The target was aminoglycoside N(6')-acetyltransferase type 1 from Verrucomicrobiota, represented by the sequence: MDVAYRRAAPGDRDAWIGLRYELWPDCPVERHRLELEQMLRADGIIVFAEVDRMLVGFAEVSIRHDHVEGTRSAPVPYLEGWYVRSGYRGRGIGSGILGYVEEWAIGRGFSELASDTDPDNAVSIRLHAQLGFREVGRSIHFVKPLNRHRA

The starting design was a minibinder of 88 residues: MRGDEELYRRYRRVLDLMQRELERLGRETGLDRRLRRYYRRARSQIRRSREKIEDRDLFERNMAFLLRFFRDYFGDEDFVREVRRRLR

The predicted pose of the binder on its target:
């Protein structure tokens, strides 16, 4: 299976929305369209993985100027989305996409790449660790029941 | 010295206003998975700006993100205009 990695072009919008819908199915189409236009104007990068002229995975990288947890530099490239279609997982496509992102980031003079994933996504956590990310935190949530007292 | 404290108090009041507006929008707007990520980021930047209130550069960078967030994702133009007026 031959995989090609390339940057997004304006002609990719429909296929890009399709992949985004797979990753974020409860996001309205209007918001997907808004975000795509914002990213096409921004200074980050969008990378696709392509098999047989079909897009099978993507990454969206922004340049974040606001605070990012655990980084020593600012601004930093931030992996906002990273997705491979379910029929294509386990074949190194995700790491190939990340490799393209890393070469781009290094070429732009960045020394760090930041990312996040949900704490219950064990596959994503393991993949980040295998590909050289260092875990710098998790969110911990508490609740305390309040007991009423009778006077 | 007094002027700096007045500026920081004004900044804190703006951050309190932004926190309340963020919480209002979160209750009134269903947060899908994608929007929830931006909501968490906005909440974090309000907190960080409050924690480092004397870091003028950080405040300005976080505020630039926050104002774009309210405008672009909620169309909250009147609120954005009010925040800008208070920061002048």
């Amino acid at each position: 299976m031959d995989v090609a990695y390339r940057r997004a072009a304006p002609g990719d919008r429909d296929a890009w929305i399709g992949l985004r819908y797979e990753l974020w199915p409860d996001c309205p189409v209007e918001r997907h369209r808004l975000e795509l236009e914002q990213m096409l104007r921004a200074d980050g990068i969008i990378v696709f993985a392509e098999v047989d002229r079909m897009l099978v995975g993507f990454a969206e990288v922004s340049i974040r100027h606001d605070h990012v947890e655990g980084t020593r530099s600012a601004p930093v490239p931030y992996l906002e989305g990273w997705y491979v279609r379910s029929g294509y997982r386990g074949r190194g496509i995700g790491s190939g996409i990340l490799g393209y992102v890393e070469e781009w980031a290094i070429g732009r003079g960045f020394s760090e790449l930041a990312s996040d994933t949900d704490p219950d996504n064990a596959v994503s956590i393991r993949l980040h660790a295998q590909l050289g990310f260092r875990e710098v935190g998790r969110s911990i949530h508490f609740v305390k029941p309040l007991n009423r007292h009778r006077a | 010295m007094r002027g700096d404290e007045e500026l920081y108090r004004r900044y804190r009041r703006v951050l309190d206003l932004m926190q309340r507006e963020l919480e209002r929008l979160g209750r009134e707007t269903g947060l899908d998975r994608r929007l929830r990520r931006y909501y968490r980021r906005a909440r974090s930047q309000i907190r960080r700006s409050r924690e480092k209130i004397e870091d003028r550069d950080l405040f300005e960078r976080n505020m630039a993100f926050l104002l774009r967030f309210f405008r672009d994702y909620f169309g909250d133009e009147d609120f954005v205009r009010e925040v800008r007026r208070r920061l002048r």

The modelled site ran from the target's W24–P28 loop and the helix bearing R31 and E35, across the acidic strand residues E80 and D116, to R64 and the H65–E69 loop. The binder met this surface with its second and third helices and with D32, in the loop preceding the second. All structures and effects described here were computed by prediction rather than measured, and real binding may differ. At each step, a mutation was made in the best design so far, the parent sequence, and judged against it.

## Step 1: R41F

With R41F, in the binder's second helix, predicted binding was far weaker than for the parent sequence. R41 had formed a salt bridge with target D66 and lain against target R64, despite their shared charge. The variant could not be placed reliably on the target, possibly because phenylalanine offered no charge to pair with D66.

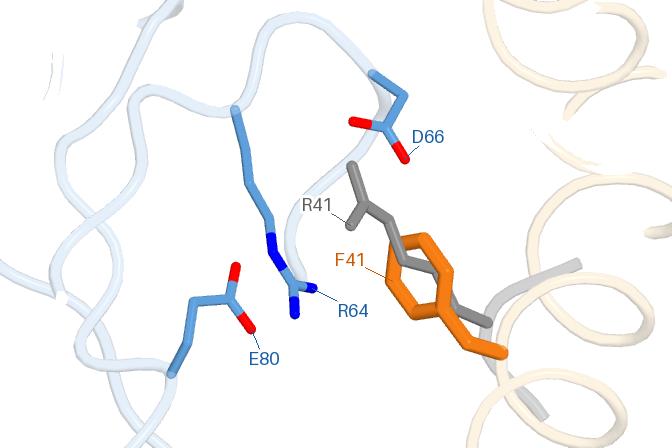
R41F laid onto the parent's pose, with the old side chain in gray, the new one in orange, and target R64, D66 and E80 in blue. These views use one predicted model apiece and draw its polar contacts as dashes; a bond that most other predictions lack is treated as absent in the text.

## Step 2: Q45R

Due to Q45R, one turn further along that helix, the modelled interaction was severely undermined. Q45 had rested against target D66 and H67, hydrogen bonding to the former and to the backbone of the latter. No dependable binding mode emerged for the variant, which suggested that a nearby acid was not enough to accommodate a long, charged side chain.

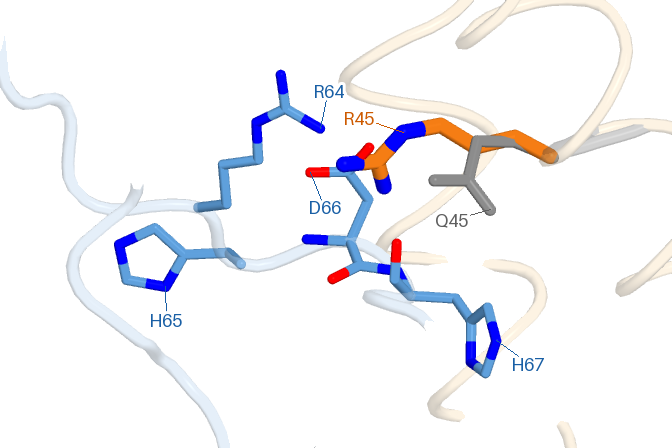
Q45R superimposed on the parent's pose, beside target R64, H65, D66 and H67.

## Step 3: D32E

The complex with the D32E variant was predicted to hold together far less tightly than that with the parent sequence. From the binder's loop, D32 had touched target D26 and C27 and formed a salt bridge with target R31. The variant's position was uncertain, but since glutamate preserved the charge, its extra methylene group was the likely difficulty.

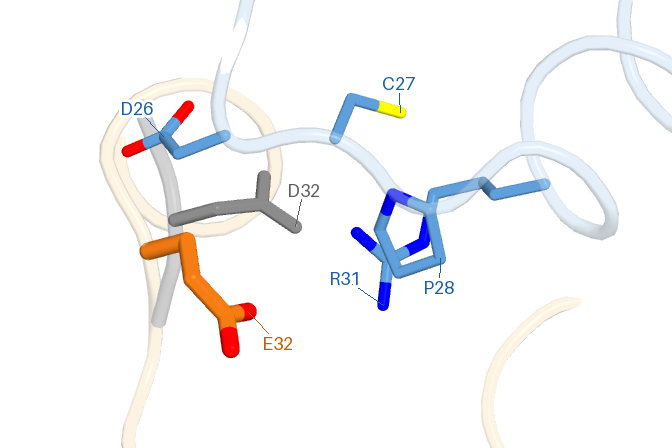
D32E laid onto the parent's pose, with target D26, C27, P28 and R31.

## Step 4: R33S

In the prediction, the R33S variant engaged the target more strongly than the parent sequence did. At the start of the second helix, R33 had contacted target W24 and hydrogen bonded to the backbone of target L23. Serine gave up these contacts but kept the backbone hydrogen bond to target D26 and also bonded to it through its hydroxyl. Binder D32 now lay against target P28 and R31, with its charge no longer close to that of D26. A small polar residue apparently let this region settle better, and R33S was carried forward.

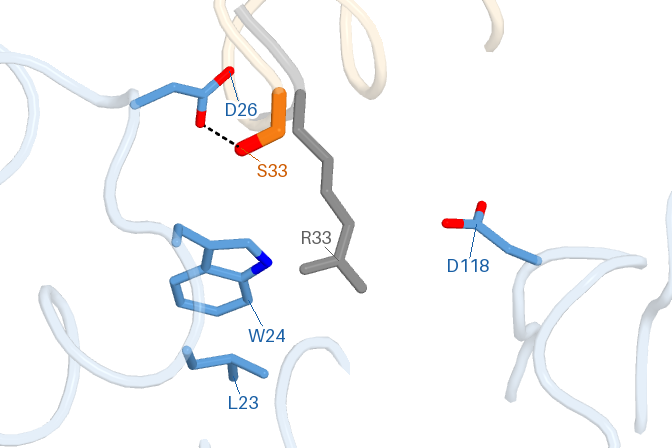
R33S among target L23, W24, D26 and D118.

## Step 5: Q45N

Set against the new parent sequence, the Q45N variant was predicted to bind more tightly. Asparagine retained the hydrogen bonds to target D66 and the H67 backbone, although it no longer packed against H67. Nearby, binder R47 replaced R48 as the salt-bridge partner of target E69, and R48 lost its hydrogen bond to H67. Binder R37 also regained a hydrogen bond to the backbone of target E80. The shorter amide may have seated the helix more favorably, and Q45N was retained.

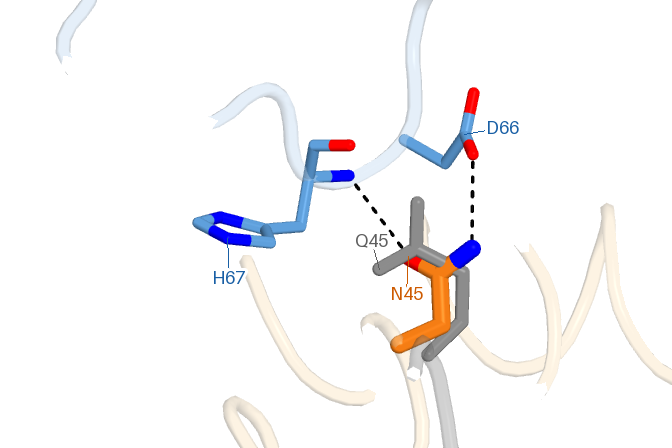
Q45N beside target D66 and H67.

## Step 6: N45R

The N45R mutation greatly weakened the computed interaction. Where asparagine had bonded to target D66 and the H67 backbone, arginine left the binder without a reliable placement. As in step 2, the residue was probably too long for this position.

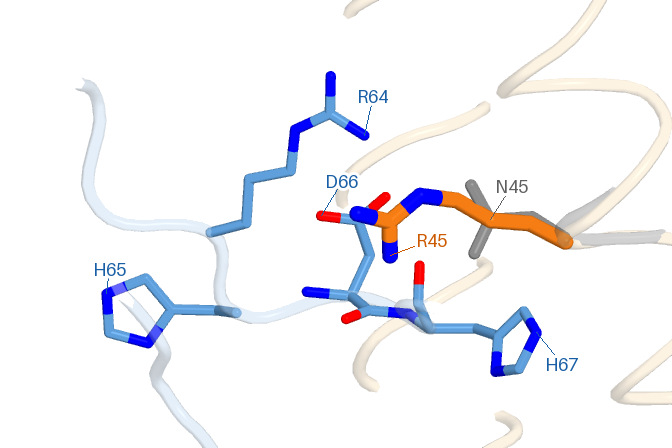
N45R overlaid on the parent's pose, with target R64, H65, D66 and H67.

## Step 7: R34V

The target was predicted to form a tighter complex with the R34V variant than with the parent sequence. R34, early in the second helix, had touched target W24, C27 and E35 and formed a salt bridge with E35, but it also lay near the positive charge of target R20. Valine packed against target W24, C27 and R31, while binder Y38 gained a hydrogen bond to E35 and binder R37 came against W24. Compact nonpolar packing and relief from repulsion seemed to outweigh the lost salt bridge. The parent sequence now carried R33S+R34V+Q45N.

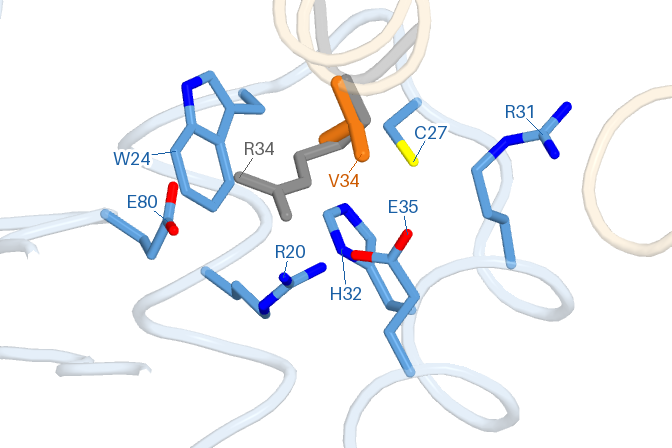
R34V with target R20, W24, C27, R31 and E35 among the surrounding residues.

## Step 8: R48I

The R48I variant was expected to engage the target about as strongly as the parent sequence did, and was not adopted. Isoleucine preserved this second-helix position's contact with target H67, although binder N45 lost its hydrogen bond to the H67 backbone. The charge of R48 thus appeared dispensable in this background.

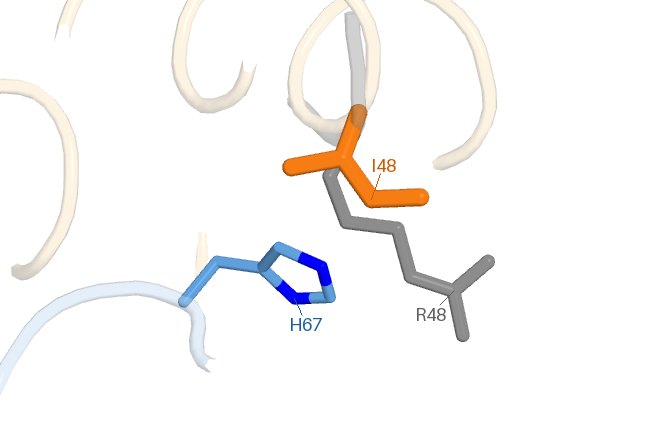
R48I next to target H67.

## Step 9: R37W

Compared with the parent sequence, the R37W variant showed far weaker predicted binding. R37 had reached from the second helix to form salt bridges with target E80 and D116 and a hydrogen bond to the E80 backbone. Tryptophan kept the packing against target W24 and E80 and hydrogen bonded to D116, and binder R41 picked up a salt bridge with E80. These contacts apparently could not replace a positive charge placed between the acids.

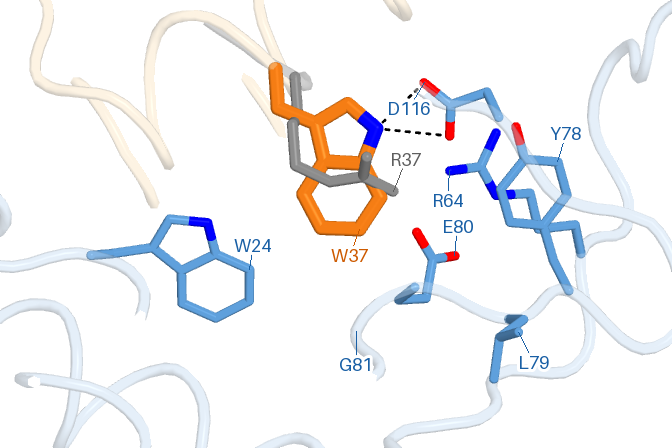
R37W amid target residues including W24, R64, Y78, E80 and D116.

## Step 10: N45L

The N45L mutation left the modelled interaction essentially undisturbed. Leucine exchanged the hydrogen bonds of asparagine for packing against target D66 and H67, and the salt bridge with target E69 passed from binder R47 back to R48. Since leucine and asparagine have a similar reach, length may have mattered more here than polarity. The parent sequence kept N45.

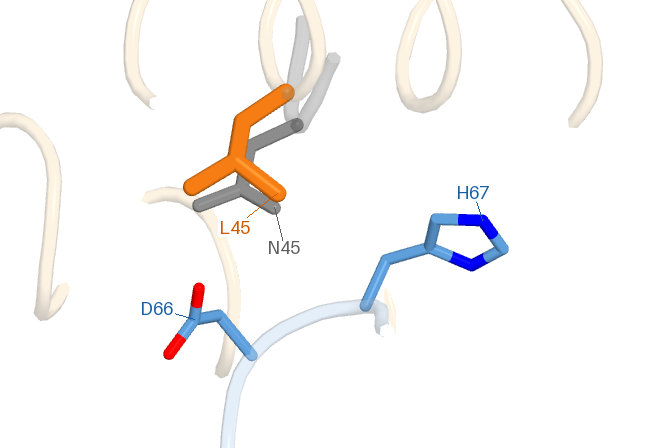
N45L beside target D66 and H67.

## Step 11: N45Q

With N45Q, which restored the starting residue, the computed complex was less tight than with the parent sequence. Glutamine kept the hydrogen bonds to target D66 and the H67 backbone and added packing against H67, while binder R48 gained a salt bridge with target E69. The contacts did not explain the decline, but it agreed with step 5.

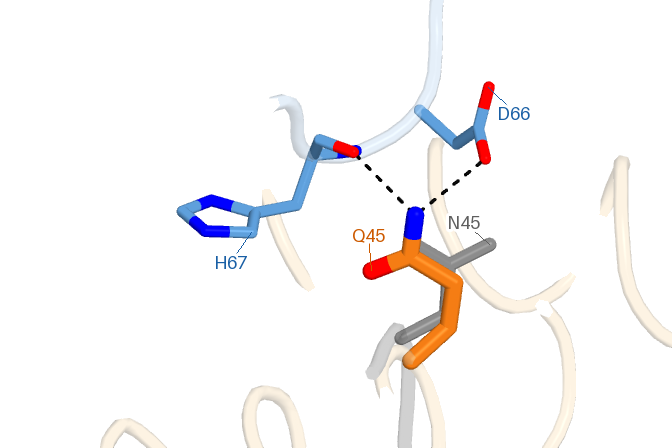
N45Q with target D66 and H67.

## Step 12: R41E

The R41E variant was predicted to engage the target far less strongly than the parent sequence did. It put an acid where arginine had paired with target D66, and no trustworthy arrangement of the complex resulted. Any attraction to the neighboring target R64 was presumably outweighed by the lost salt bridge and repulsion from D66.

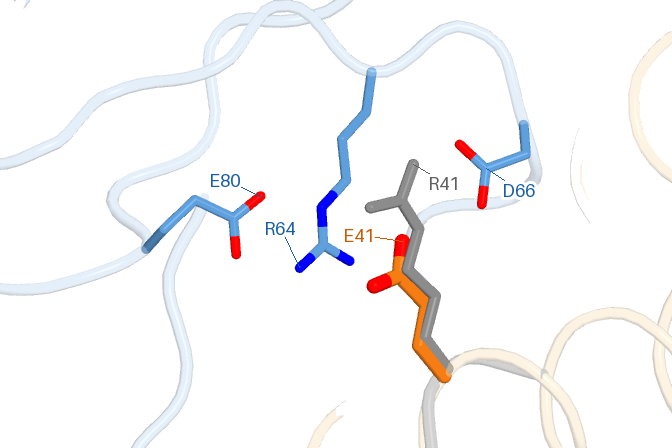
R41E laid onto the parent's pose, near target R64, D66 and E80.

## Step 13: R41F

Tried again, now against the updated parent sequence, R41F gave far weaker predicted binding. The variant once more lacked a well-defined position on the target. The mutations accumulated since step 1 had apparently not eased the dependence on the pairing of binder R41 with target D66.

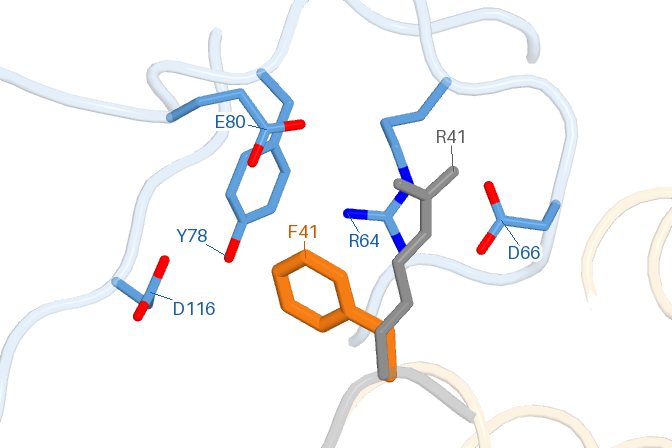
R41F among target R64, D66, Y78, E80 and D116.

## Step 14: R61Y

Due to R61Y, in the binder's third helix, the predicted interaction was badly undermined. R61 had lain against target H65 and hydrogen bonded to its backbone, whereas the variant's contacts could not be assigned with confidence. A rigid aromatic ring may have been unable to follow the flexible arginine to that backbone.

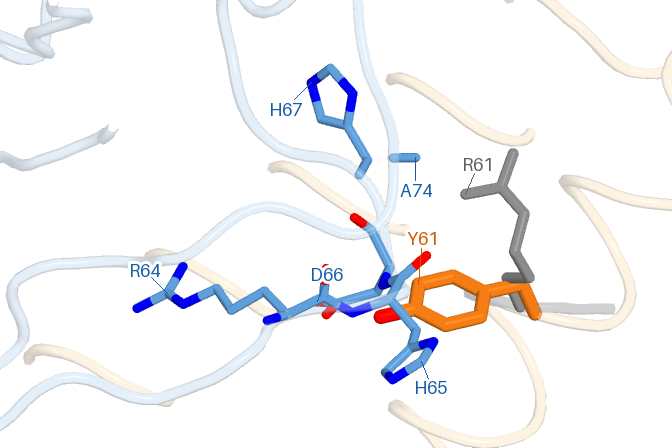
R61Y superimposed on the parent's pose, with target R64, H65, D66, H67 and A74.

## Step 15: N62D

The modelled complex with the N62D variant was held far less tightly than that with the parent sequence. This third-helix position kept its hydrogen bond to the backbone of target H67; binder N45 lost its own, and binder R48 gained one to H67. Such small shifts hardly accounted for so large a decline, and a new negative charge near the loop bearing target D66 and E69 was a plausible cause.

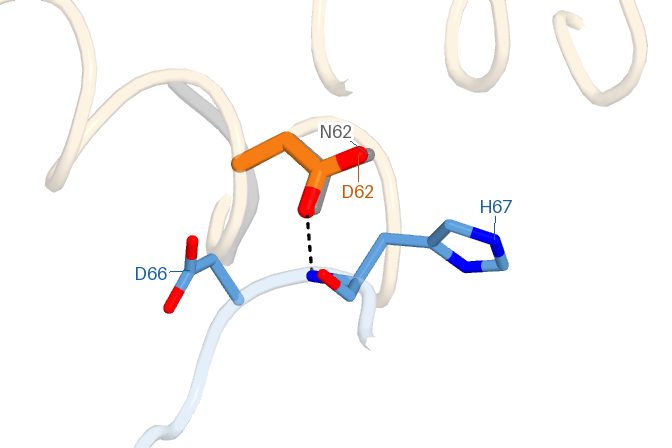
N62D near target D66 and H67.

## Step 16: R48M

As modelled, the R48M variant engaged the target about as strongly as the parent sequence did. Methionine lay against target H67 just as arginine had. Together with R48I, this suggested that an aliphatic surface was sufficient here, though it offered no advantage, and R48 remained.

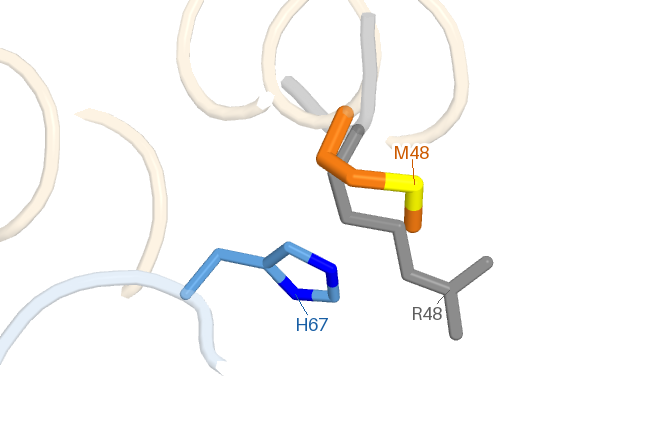
R48M next to target H67.

## Step 17: D32L

Relative to the parent sequence, the D32L variant was expected to bind far more weakly. Leucine still touched target D26 and P28 but lost the contact with target C27 and the salt bridge with target R31. Binder S33 and Y38 also ceased to pack against target W24 and E35, respectively, although the backbone of binder Y73 gained a hydrogen bond to R31. The aspartate therefore seemed to anchor this end of the interface.

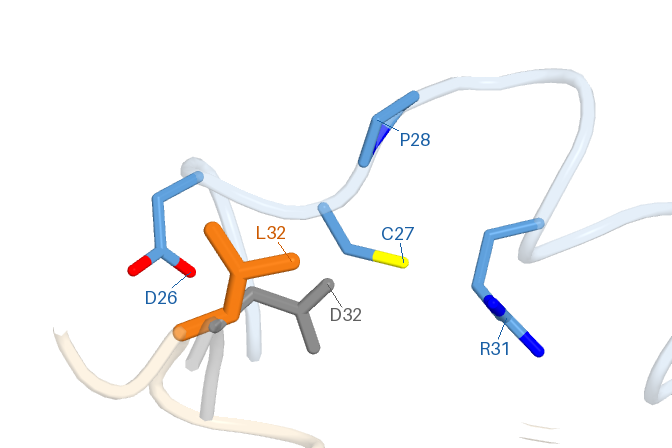
D32L with target D26, C27, P28 and R31.

## Step 18: D32E

Made in the current parent sequence, D32E weakened the predicted interaction, though by a smaller margin than in step 3. Glutamate preserved the salt bridge with target R31 and the packing against target D26, C27 and P28, and binder Y73 gained contact with R31. However, the longer side chain brought its charge close to D26, and the resulting repulsion was the probable cost.

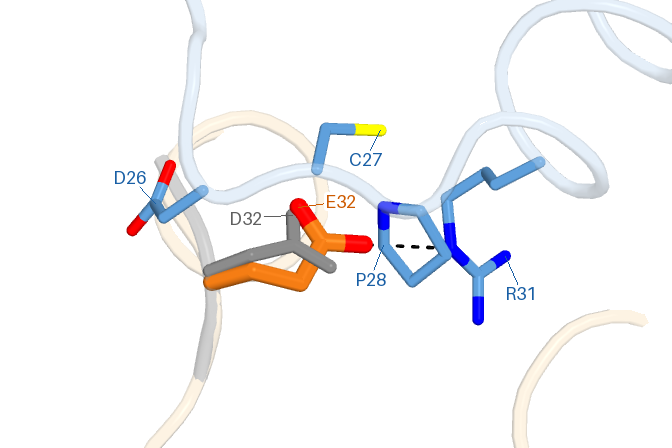
D32E beside target D26, C27, P28 and R31.

## Step 19: L35M

The complex with the L35M variant was predicted to be about as tight as that with the parent sequence. Early in the second helix, methionine rested against target R31 as leucine had. Either nonpolar side chain appeared adequate, and L35 was kept.

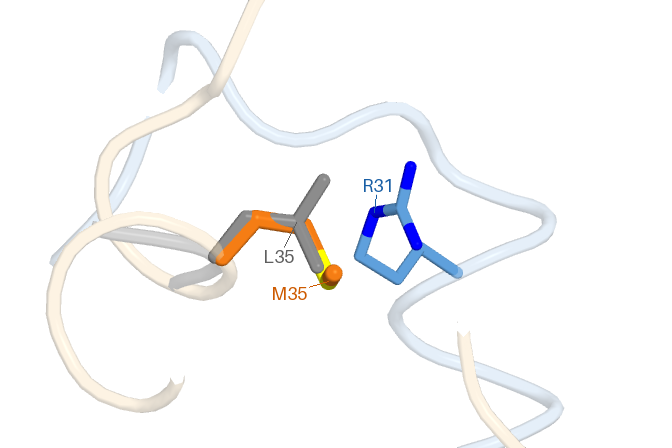
L35M next to target R31.

## The final design and the preferences of the site

The best design carried R33S+R34V+Q45N. Its interface was modelled with confidence, and it was predicted to bind far better than the starting design. Its sequence was: MRGDEELYRRYRRVLDLMQRELERLGRETGLDSVLRRYYRRARSNIRRSREKIEDRDLFERNMAFLLRFFRDYFGDEDFVREVRRRLR

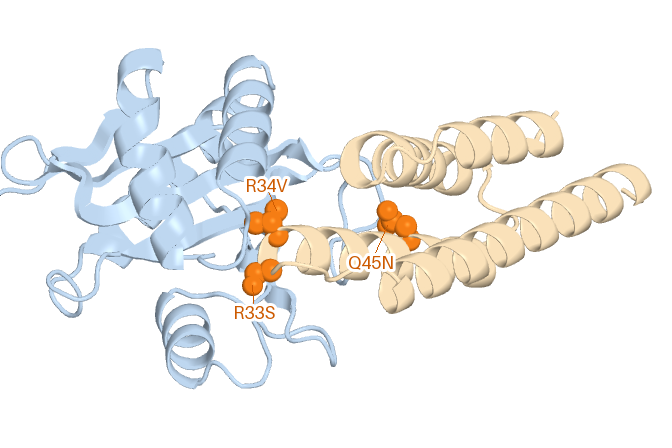
The whole final complex, with the target in pale blue, the binder in pale orange, and the side chains that differ from the start as orange spheres.

The predictions favored an interface carried by binder positions 32, 37, 41, 61 and 62. Position 32 was best served by aspartate, which paired with target R31 and seemed short enough to avoid the charge of target D26. Arginine was favored at 37, facing target E80 and D116, and at 41, facing target D66. On the third helix, R61 and the neutral amide of N62 hydrogen bonded to the backbone of target H65 and H67, respectively.

Between these anchors, the predictions favored compact side chains: serine at binder position 33 to bond with target D26, valine at 34 against target W24 and C27, and asparagine or leucine at 45 beside target D66. Binder positions 35 and 48 tolerated the nonpolar replacements tried, all of which preserved their packing. The changes to avoid, on the computed evidence, were aromatic rings in place of the arginines at 37, 41 and 61, acids at 41 or 62, glutamate or leucine at 32, and long side chains at 45, especially arginine.